Q: The target is a sporulation protein from an Oscillospiraceae bacterium.

Target sequence: MRQKSDLLARAIRYLDIPREALPGGFGITVSGQSSMTVRGCRRILHYSAERIRLLLGGKRALSICGRGLVCTVFEGGQATVEGLIETIGFEEVKRDAP

Starting nanobody, numbered sequentially along the chain: QVQLQESGGGLVQAGDSLRLSCAASGRTSSIDAMGWFRQAPGKEREFVAGIFWGADFTHYADFVKGRFTISRDNVKNTVYLQMNSLKPEDTAVYYCAASVGDVDLSESGDYDYWGQGTQVTVSS

Predicted structure:
């Protein structure tokens, strides 16, 4: 049986480069349904107890839907969202042009 | 559509306080965020403060340094800017803005509706 190594993936691990440091990169860690940390986010685009939207890069948004949502940390390209997380989706930024 | 009307500007002395108001009318249920911007003569318009409508989340420009506070009254569809410890460099026309979609609170191009502005002049 033949296995091929992903040379790029091995080089990234060897250099200890997290994928969210790459252009357009981001990382998400979810703890159950109660907490999530987003790395590589740039701005908050929408904020309510039912929905928080974060800008990831370019025109991509991370939409977090749930109940009792709060952003407890937003610093250094990192956001922590706590509450009851029901839906996590990738969407485009919603903007009205004149 | 949404209409915005600022009020509360005027001439004050350094160290004084002033409260600006921005009343929204029209389809106000569609507002997701509101912000304050200012423009001094010969300078570009710059962000002052912003607030998301759903959960009282606020963001301030670095130069504010705790001197200004943005707040809202959803019953009156009004946003306020309380300005304390005013300095001559705070002299500018202050604009209210509203967004009905996604918005980076600090990005003027993300706001859909704008007020006419109210002059704040701080003498030394």
């Amino acid at each position: 049986m033949r296995q091929k190594s992903d040379l790029l993936a091995r080089a990234i691990r060897y250099l200890d480069i997290p994928r969210e440091a790459l252009p357009g990169g981001f990382g998400i860690t979810v703890s159950g349904q109660s907490s999530m940390t987003v790395r590589g986010c740039r701005r908050i685009l929408h904020y309510s107890a039912e929905r928080i939207r974060l800008l990831l890069g370019g025109k991509r948004a991370l939409s977090i839907c749930g109940r009792g949502l709060v952003c407890t940390v937003f610093e250094g390209g990192q956001a922590t969202v706590e509450g009851l997380i029901e839906t996590i989706g990738f969407e485009e930024v919603k903007r009205d042009a004149p | 559509q949404v209409q915005l009307q600022e009020s509360g500007g005027g001439l004050v002395q350094a160290g004084d306080s002033l409260r600006l108001s921005c009343a929204a009318s029209g389809r106000t249920s569609s507002i997701d965020a509101m912000g304050w911007f200012r423009q001094a003569p010969g300078k570009e318009r710059e962000f002052v403060a912003g607030i998301f409508w759903g959960a009282d989340f606020t963001h301030y420009a670095d130069f504010v340094k705790g001197r200004f506070t943005i707040s809202r009254d959803n019953v009156k569809n009004t946003v306020y800017l309380q300005m304390n410890s005013l300095k001559p460099e705070d002299t500018a026309v202050y604009y209210c803005a509203a967004s009905v979609g996604d918005v980076d609170l600090s990005e003027s191009g993300d706001y859909d509706y704008w007020g006419q502005g109210t002059q704040v002049t701080v003498s030394s």

All structures and binding outcomes here are computed predictions, not measurements.

Does the D32N/G54R variant show enhanced affinity over the starting design?

A: Yes, predicted affinity is greatly enhanced, and this variant becomes the parent for further edits. In CDR1, D32 only rests against target H46, whereas N32 also hydrogen bonds to it and to the backbone of target L45. In CDR2, G54 grazes target Y47 and S48, while R54 packs against S48. An amide can donate hydrogen bonds that a carboxylate cannot, which may help, but the two edits are not separated.

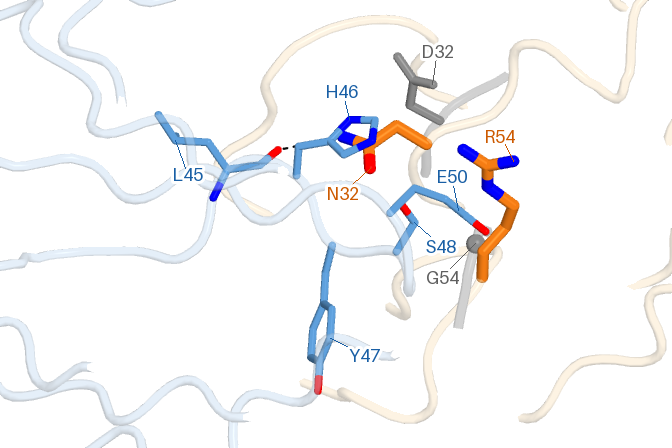
D32N/G54R beside target L45, H46, Y47 and S48, with old side chains gray, new ones orange and target residues blue. In every panel, a dashed line is a polar contact in that particular model; the discussion ignores those that don't recur across predictions.

Q: How does N32H/D102F rate as a change to binding?

A: Very harmful, by the prediction, which finds no reliable pose. In the parent, N32 hydrogen bonds to target L45 and H46, and D102 in CDR3 forms a salt bridge with target R53. Two rings may fit these polar sites poorly, though there are no new contacts to check that against.

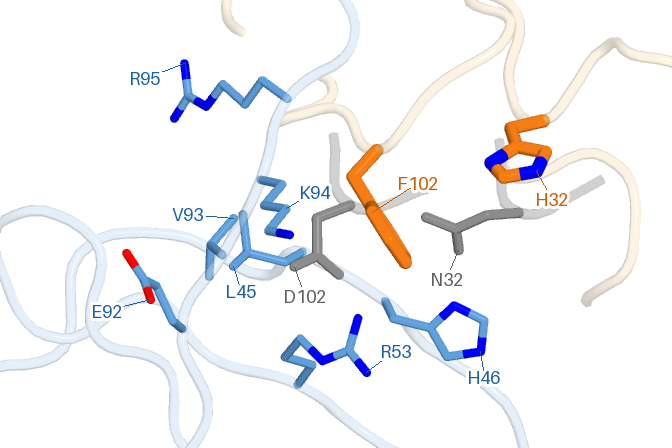
N32H/D102F with target L45, H46, R53, V93 and K94.

Q: Where does D104Y stand relative to the parent?

A: Ahead in predicted binding, so it is carried forward. D104 in CDR3 contacts only target R43, with which it forms a salt bridge. Y104 gives up the charge pairing but lies against target R43, L45, L55, R95, A97 and P98, and hydrogen bonds to the R95 backbone. A ring spanning the target's strands and loop seems worth more than the bridge. Among other shifts, binder N32 trades its hydrogen bond to target H46 for one to the Y47 backbone.

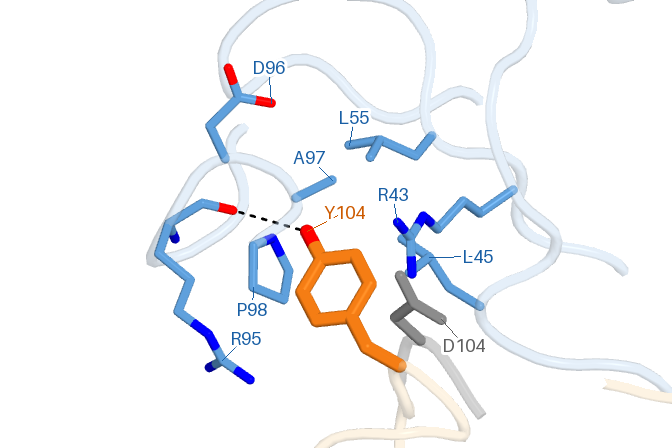
D104Y with target R43, L45, L55 and R95 through P98.

Q: Does N32H/A55G enhance affinity over this new parent?

A: No, expected affinity is sharply diminished, and the binder cannot be placed with confidence. The parent's N32 bonds to the target backbone at L45 and Y47, and A55 in CDR2 touches Y47. Histidine may not match the amide's geometry, and glycine removes the contacting methyl group, so either could be responsible.

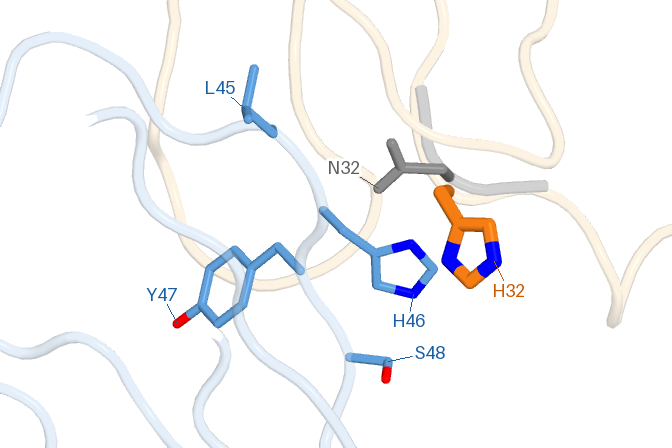
N32H with target L45, H46, Y47 and S48.

Q: Rate F52Y as a modification.

A: Most likely harmful to binding, as modelled. F52 in CDR2 sits against target I44, L45 and Y47. Tyrosine adds a hydrogen bond to the I44 backbone but loses the L45 contact. The hydroxyl perhaps shifts the ring, and the new bond does not appear to repay the lost hydrophobic packing.

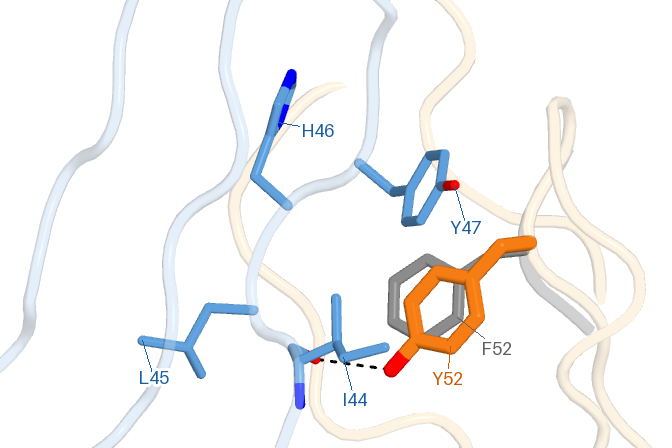
F52Y with target I44, L45, H46 and Y47.

Q: Where does R54N/D102G fall against the parent?

A: Far behind, in the prediction. Binder R54 lies against target Y47 and S48, while N54 only brushes Y47. G102 loses both the salt bridge to target R53 and the firm packing on L45 and R53. Both positions give up contact, so the cost cannot be assigned to one.

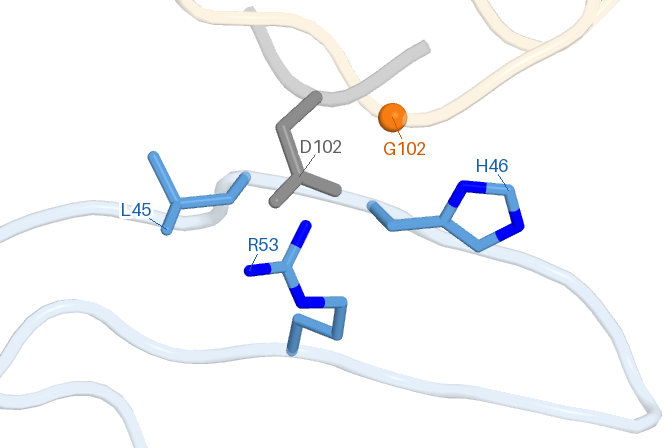
D102G with target L45, H46 and R53.

Q: Does N32Y/Y104N show enhanced affinity?

A: No, computed affinity is much diminished, and no dependable complex emerges. The step puts a bulky ring where the binder's amide meets the target backbone, and a small amide where its ring covers target L45, L55 and the nearby loop. Each is plausibly the wrong size for its site.

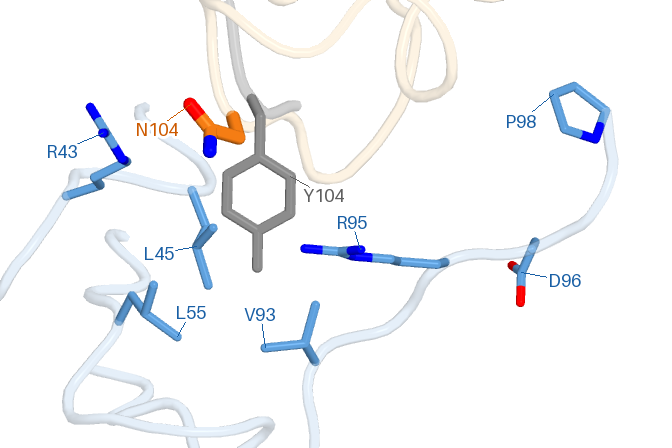
Y104N with target R43, L45, L55, R95 and P98.

Q: How would you rate R54K/D110V?

A: Strongly harmful, according to the prediction. K54 still touches target S48 but no longer Y47. In CDR3, V110 packs against target R95 and reaches it with a backbone hydrogen bond, but the salt bridge made by D110 is gone. Losing that charge pair is a reasonable explanation, although the lysine may contribute.

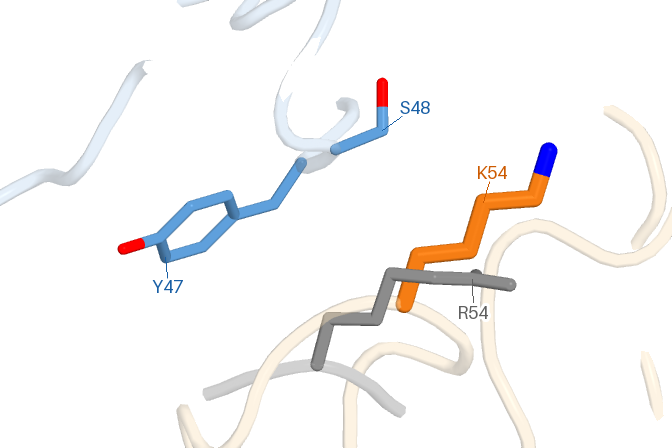
R54K with target Y47 and S48.

Q: Where does A55S/Y104D stand?

A: Well behind the parent in modelled binding. S55 touches target Y47 just as alanine does. Returning to D104 restores the salt bridge with target R43 but surrenders the contacts with L45, L55 and the loop. This undoes an earlier gain, so it probably explains much of the drop.

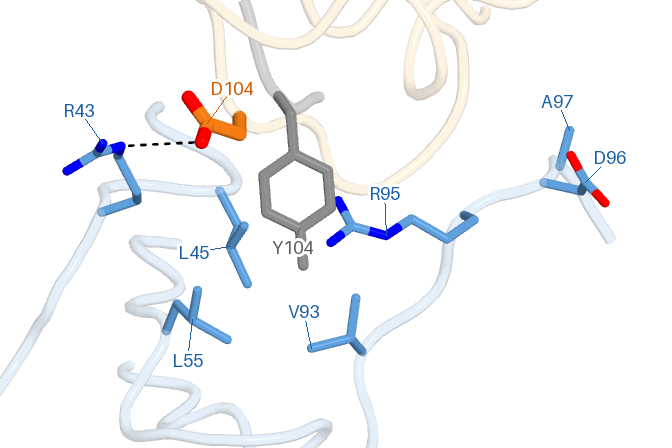
Y104D with target R43, L45, L55, R95 and A97.

Q: Is affinity enhanced by V103R/Y104R?

A: No, it is predicted to fall steeply, with no trustworthy pose. In the parent, V103 in CDR3 pairs backbone to backbone with target L45, and Y104 lies against target R43 and R95. Adding positive charges near those arginines probably causes repulsion, on top of removing the ring.

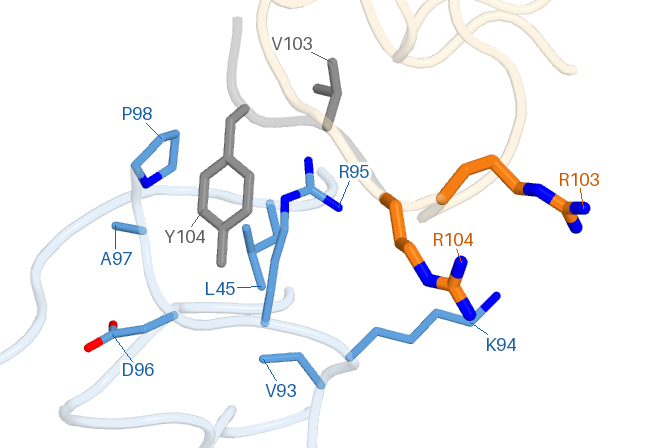
V103R/Y104R laid onto the parent's pose, with target L45 and V93 through P98.

Q: Rate F57L/S106E for its effect on binding.

A: Beneficial in the prediction, and both edits join the parent. In CDR2, L57 keeps the phenylalanine's contacts with target I44 and Y47 but lets go of C71 and F74. In CDR3, S106 has no steady partner, whereas E106 forms a salt bridge with target R43 and touches P98. Binder Y104 also gains a hydrogen bond to the backbone of target A97. Giving R43 an acidic partner while keeping the tyrosine could explain the gain, but neither edit is tested alone.

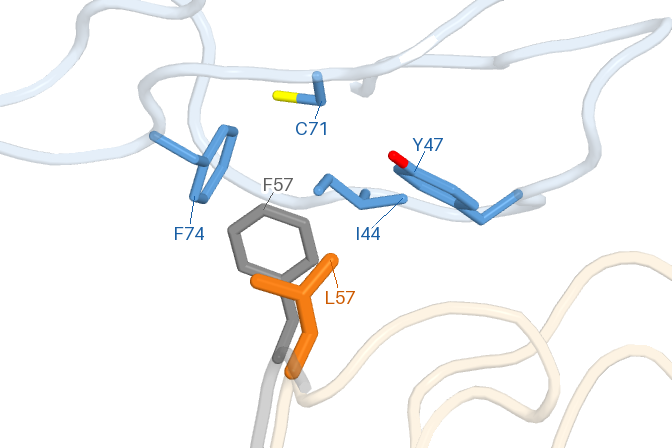
F57L with target I44, Y47, C71 and F74.

Q: Where does D102I stand relative to that parent?

A: Far behind in computed binding. Isoleucine packs against target L45 and R53 as aspartate does, but cannot form the salt bridge to R53. Binder Y104 also loses touch with target D96. Because this is a single edit that keeps its packing partners, it suggests that the charge is what matters at position 102.

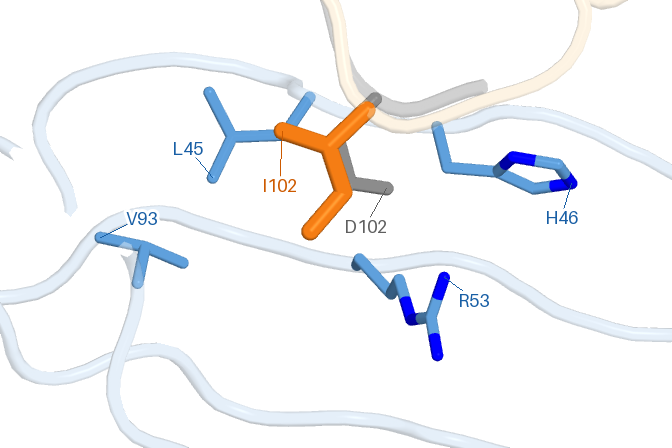
D102I with target L45, H46, R53 and V93.

Q: Does F52L/E107L show enhanced affinity over the parent?

A: No, predicted affinity is diminished. L52 holds on to target I44 and Y47 but loses L45, and binder L57 slips off Y47. Position 107 in CDR3 touches target P98 with either side chain. The missing L45 contact echoes F52Y, though removing the glutamate could also matter.

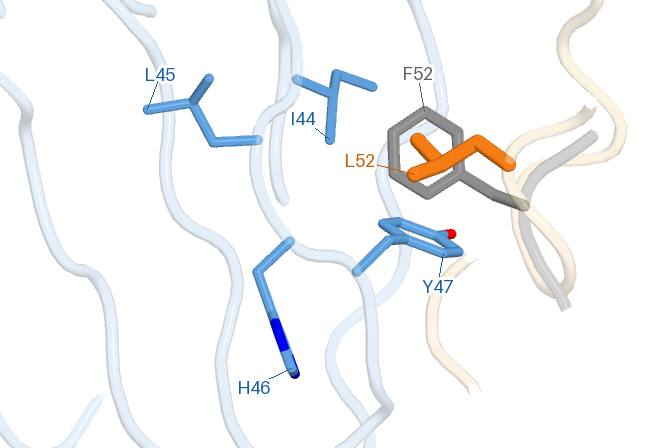
F52L with target I44, L45, H46 and Y47.

Q: How does D102T/Y104N rate?

A: Very harmful, most likely, as the prediction settles on no convincing arrangement. Threonine lacks the charge that pairs binder D102 with target R53. Asparagine seems too small to replace Y104, which in the parent reaches from target L45 and L55 to the loop at R95 through P98.

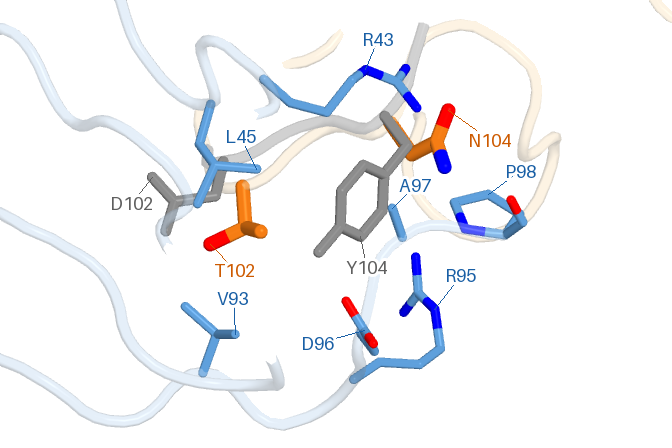
D102T/Y104N laid onto the parent's pose, with target R43, L45 and R95 through P98.

Q: Where does G101N/Y104T land against the parent?

A: A long way behind, as modelled. Position 101 in CDR3 only skims target L45 and H46, before and after. T104 retains just the contact with target R43, and binder E107 comes away from P98. Binder D102 picks up contacts with target K94, but these apparently cannot make up for the missing ring.

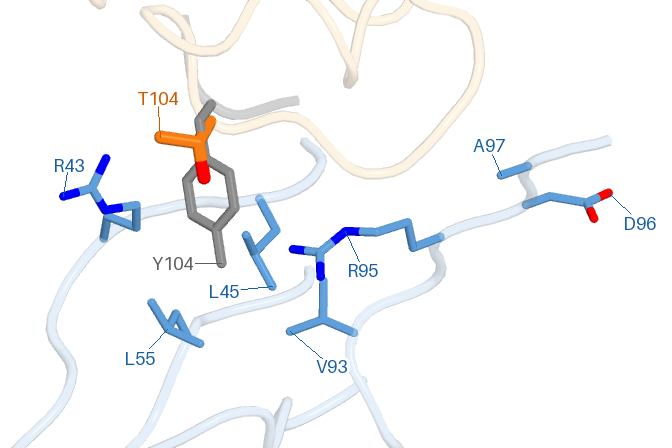
Y104T with target R43, L45, L55, R95 and A97.

Q: Does N32S/F52I enhance affinity?

A: No, the expected affinity is greatly diminished. S32 still touches target H46 and bonds to the Y47 backbone, but lacks the asparagine's bond to L45. I52 also loses target L45, while keeping I44 and Y47. Nearby, binder L57 moves from target Y47 to F74, and the G101 backbone gains a bond to target H46. Both edits loosen the hold on L45, which may be the shared cause.

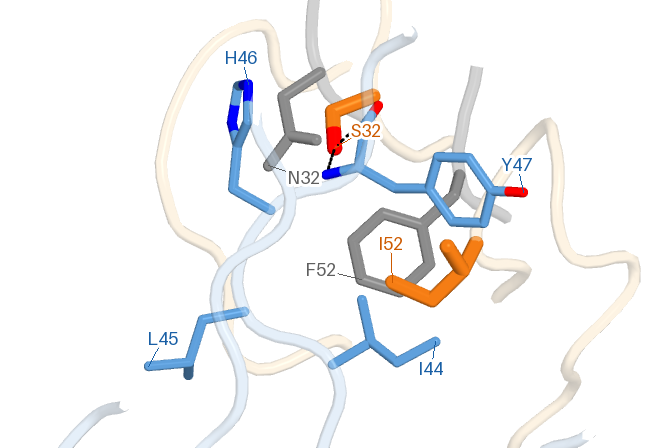
N32S/F52I with target I44, L45, H46 and Y47.

Q: Rate N32S/Y104I as a modification.

A: Severely harmful to predicted binding. Here S32 makes no hydrogen bonds to the target and hardly reaches H46. I104 packs against target R43, L45 and R95, but loses L55, the rest of the loop and the tyrosine's backbone bonds. Hydrophobicity alone seems insufficient at 104, although the serine clouds the comparison.

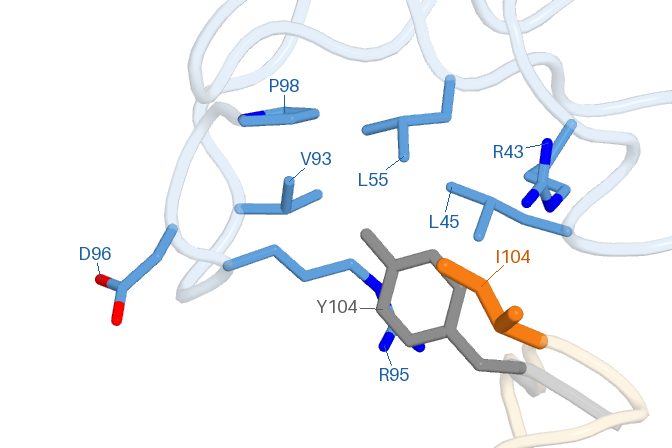
Y104I with target R43, L45, L55, R95 and P98.

Q: Where does A55G/D102V stand relative to the parent?

A: Far behind in the prediction, with the binder's placement left uncertain. Glycine removes the methyl group that meets target Y47, and valine removes the charge that pairs with target R53. Judging by D102I, the lost charge could be enough, so the effect of A55G stays unclear.

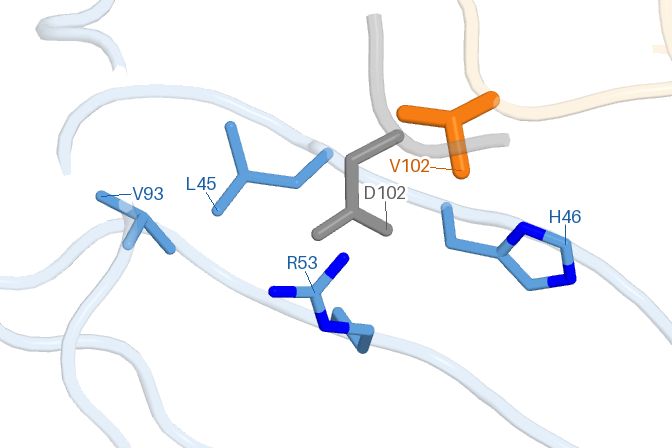
D102V with target L45, H46, R53 and V93.

Q: Does R54S/D110E show enhanced affinity?

A: No, computed affinity is much diminished. S54 touches target Y47 in place of the arginine's contact with S48. E110 keeps the salt bridge to target R95 and adds packing against it, while binder Y104 loses its own packing on R95. The longer acid may disturb that arrangement, or R54 may matter more than it appears to. These modest contact changes do not fully explain so large a drop.

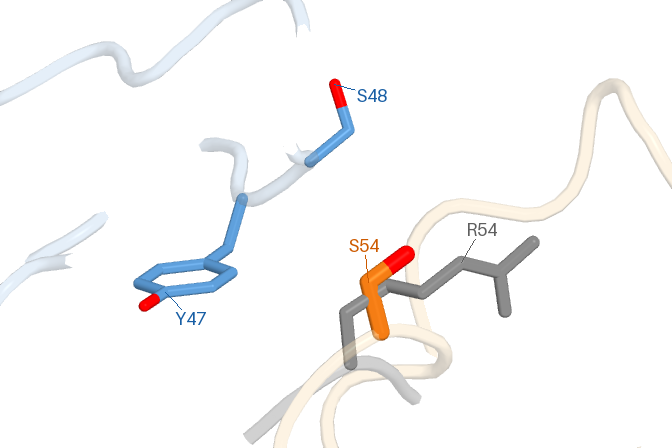
R54S with target Y47 and S48.

Q: Which design is best overall?

A: The one carrying D32N/G54R/F57L/D104Y/S106E. It is predicted to bind far better than the starting design, and its interface is modelled with confidence.

Its sequence: QVQLQESGGGLVQAGDSLRLSCAASGRTSSINAMGWFRQAPGKEREFVAGIFWRADLTHYADFVKGRFTISRDNVKNTVYLQMNSLKPEDTAVYYCAASVGDVYLEESGDYDYWGQGTQVTVSS

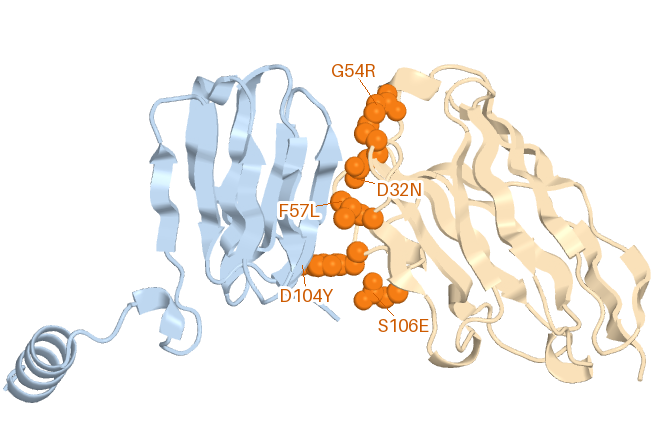
The whole final complex, with the target pale blue, the binder pale orange and the side chains that differ from the start as orange spheres.

Q: What does this target want from a binder?

A: The predictions favor a binder that grips the target strand from R43 to S48 through both its backbone and its side chains. On the binder, that means a small amide at 32 to bond with the backbone of target L45 and Y47, backbone pairing from V103 to L45, and phenylalanine at 52, the only residue tried there that keeps contact with L45. Binder A55 and L57 add nonpolar packing around target Y47. Arginine is the favored choice at 54, although it is never changed on its own.

They also favor tyrosine at 104, where a large ring spans target L45, L55 and the R95 to P98 loop, and the residue hydrogen bonds to that loop's backbone. Around it, binder acids meet target arginines: D102 with R53, E106 with R43 and D110 with R95. The evidence is firmest for F52, D102 and Y104, each supported by a single edit.

The predictions argue against neutralizing 102, adding a hydroxyl at 52 or replacing its ring, and putting smaller or charged residues at 104. Less certainly, since the edits come in pairs, they also disfavor rings or serine at 32 and replacements for R54 or D110.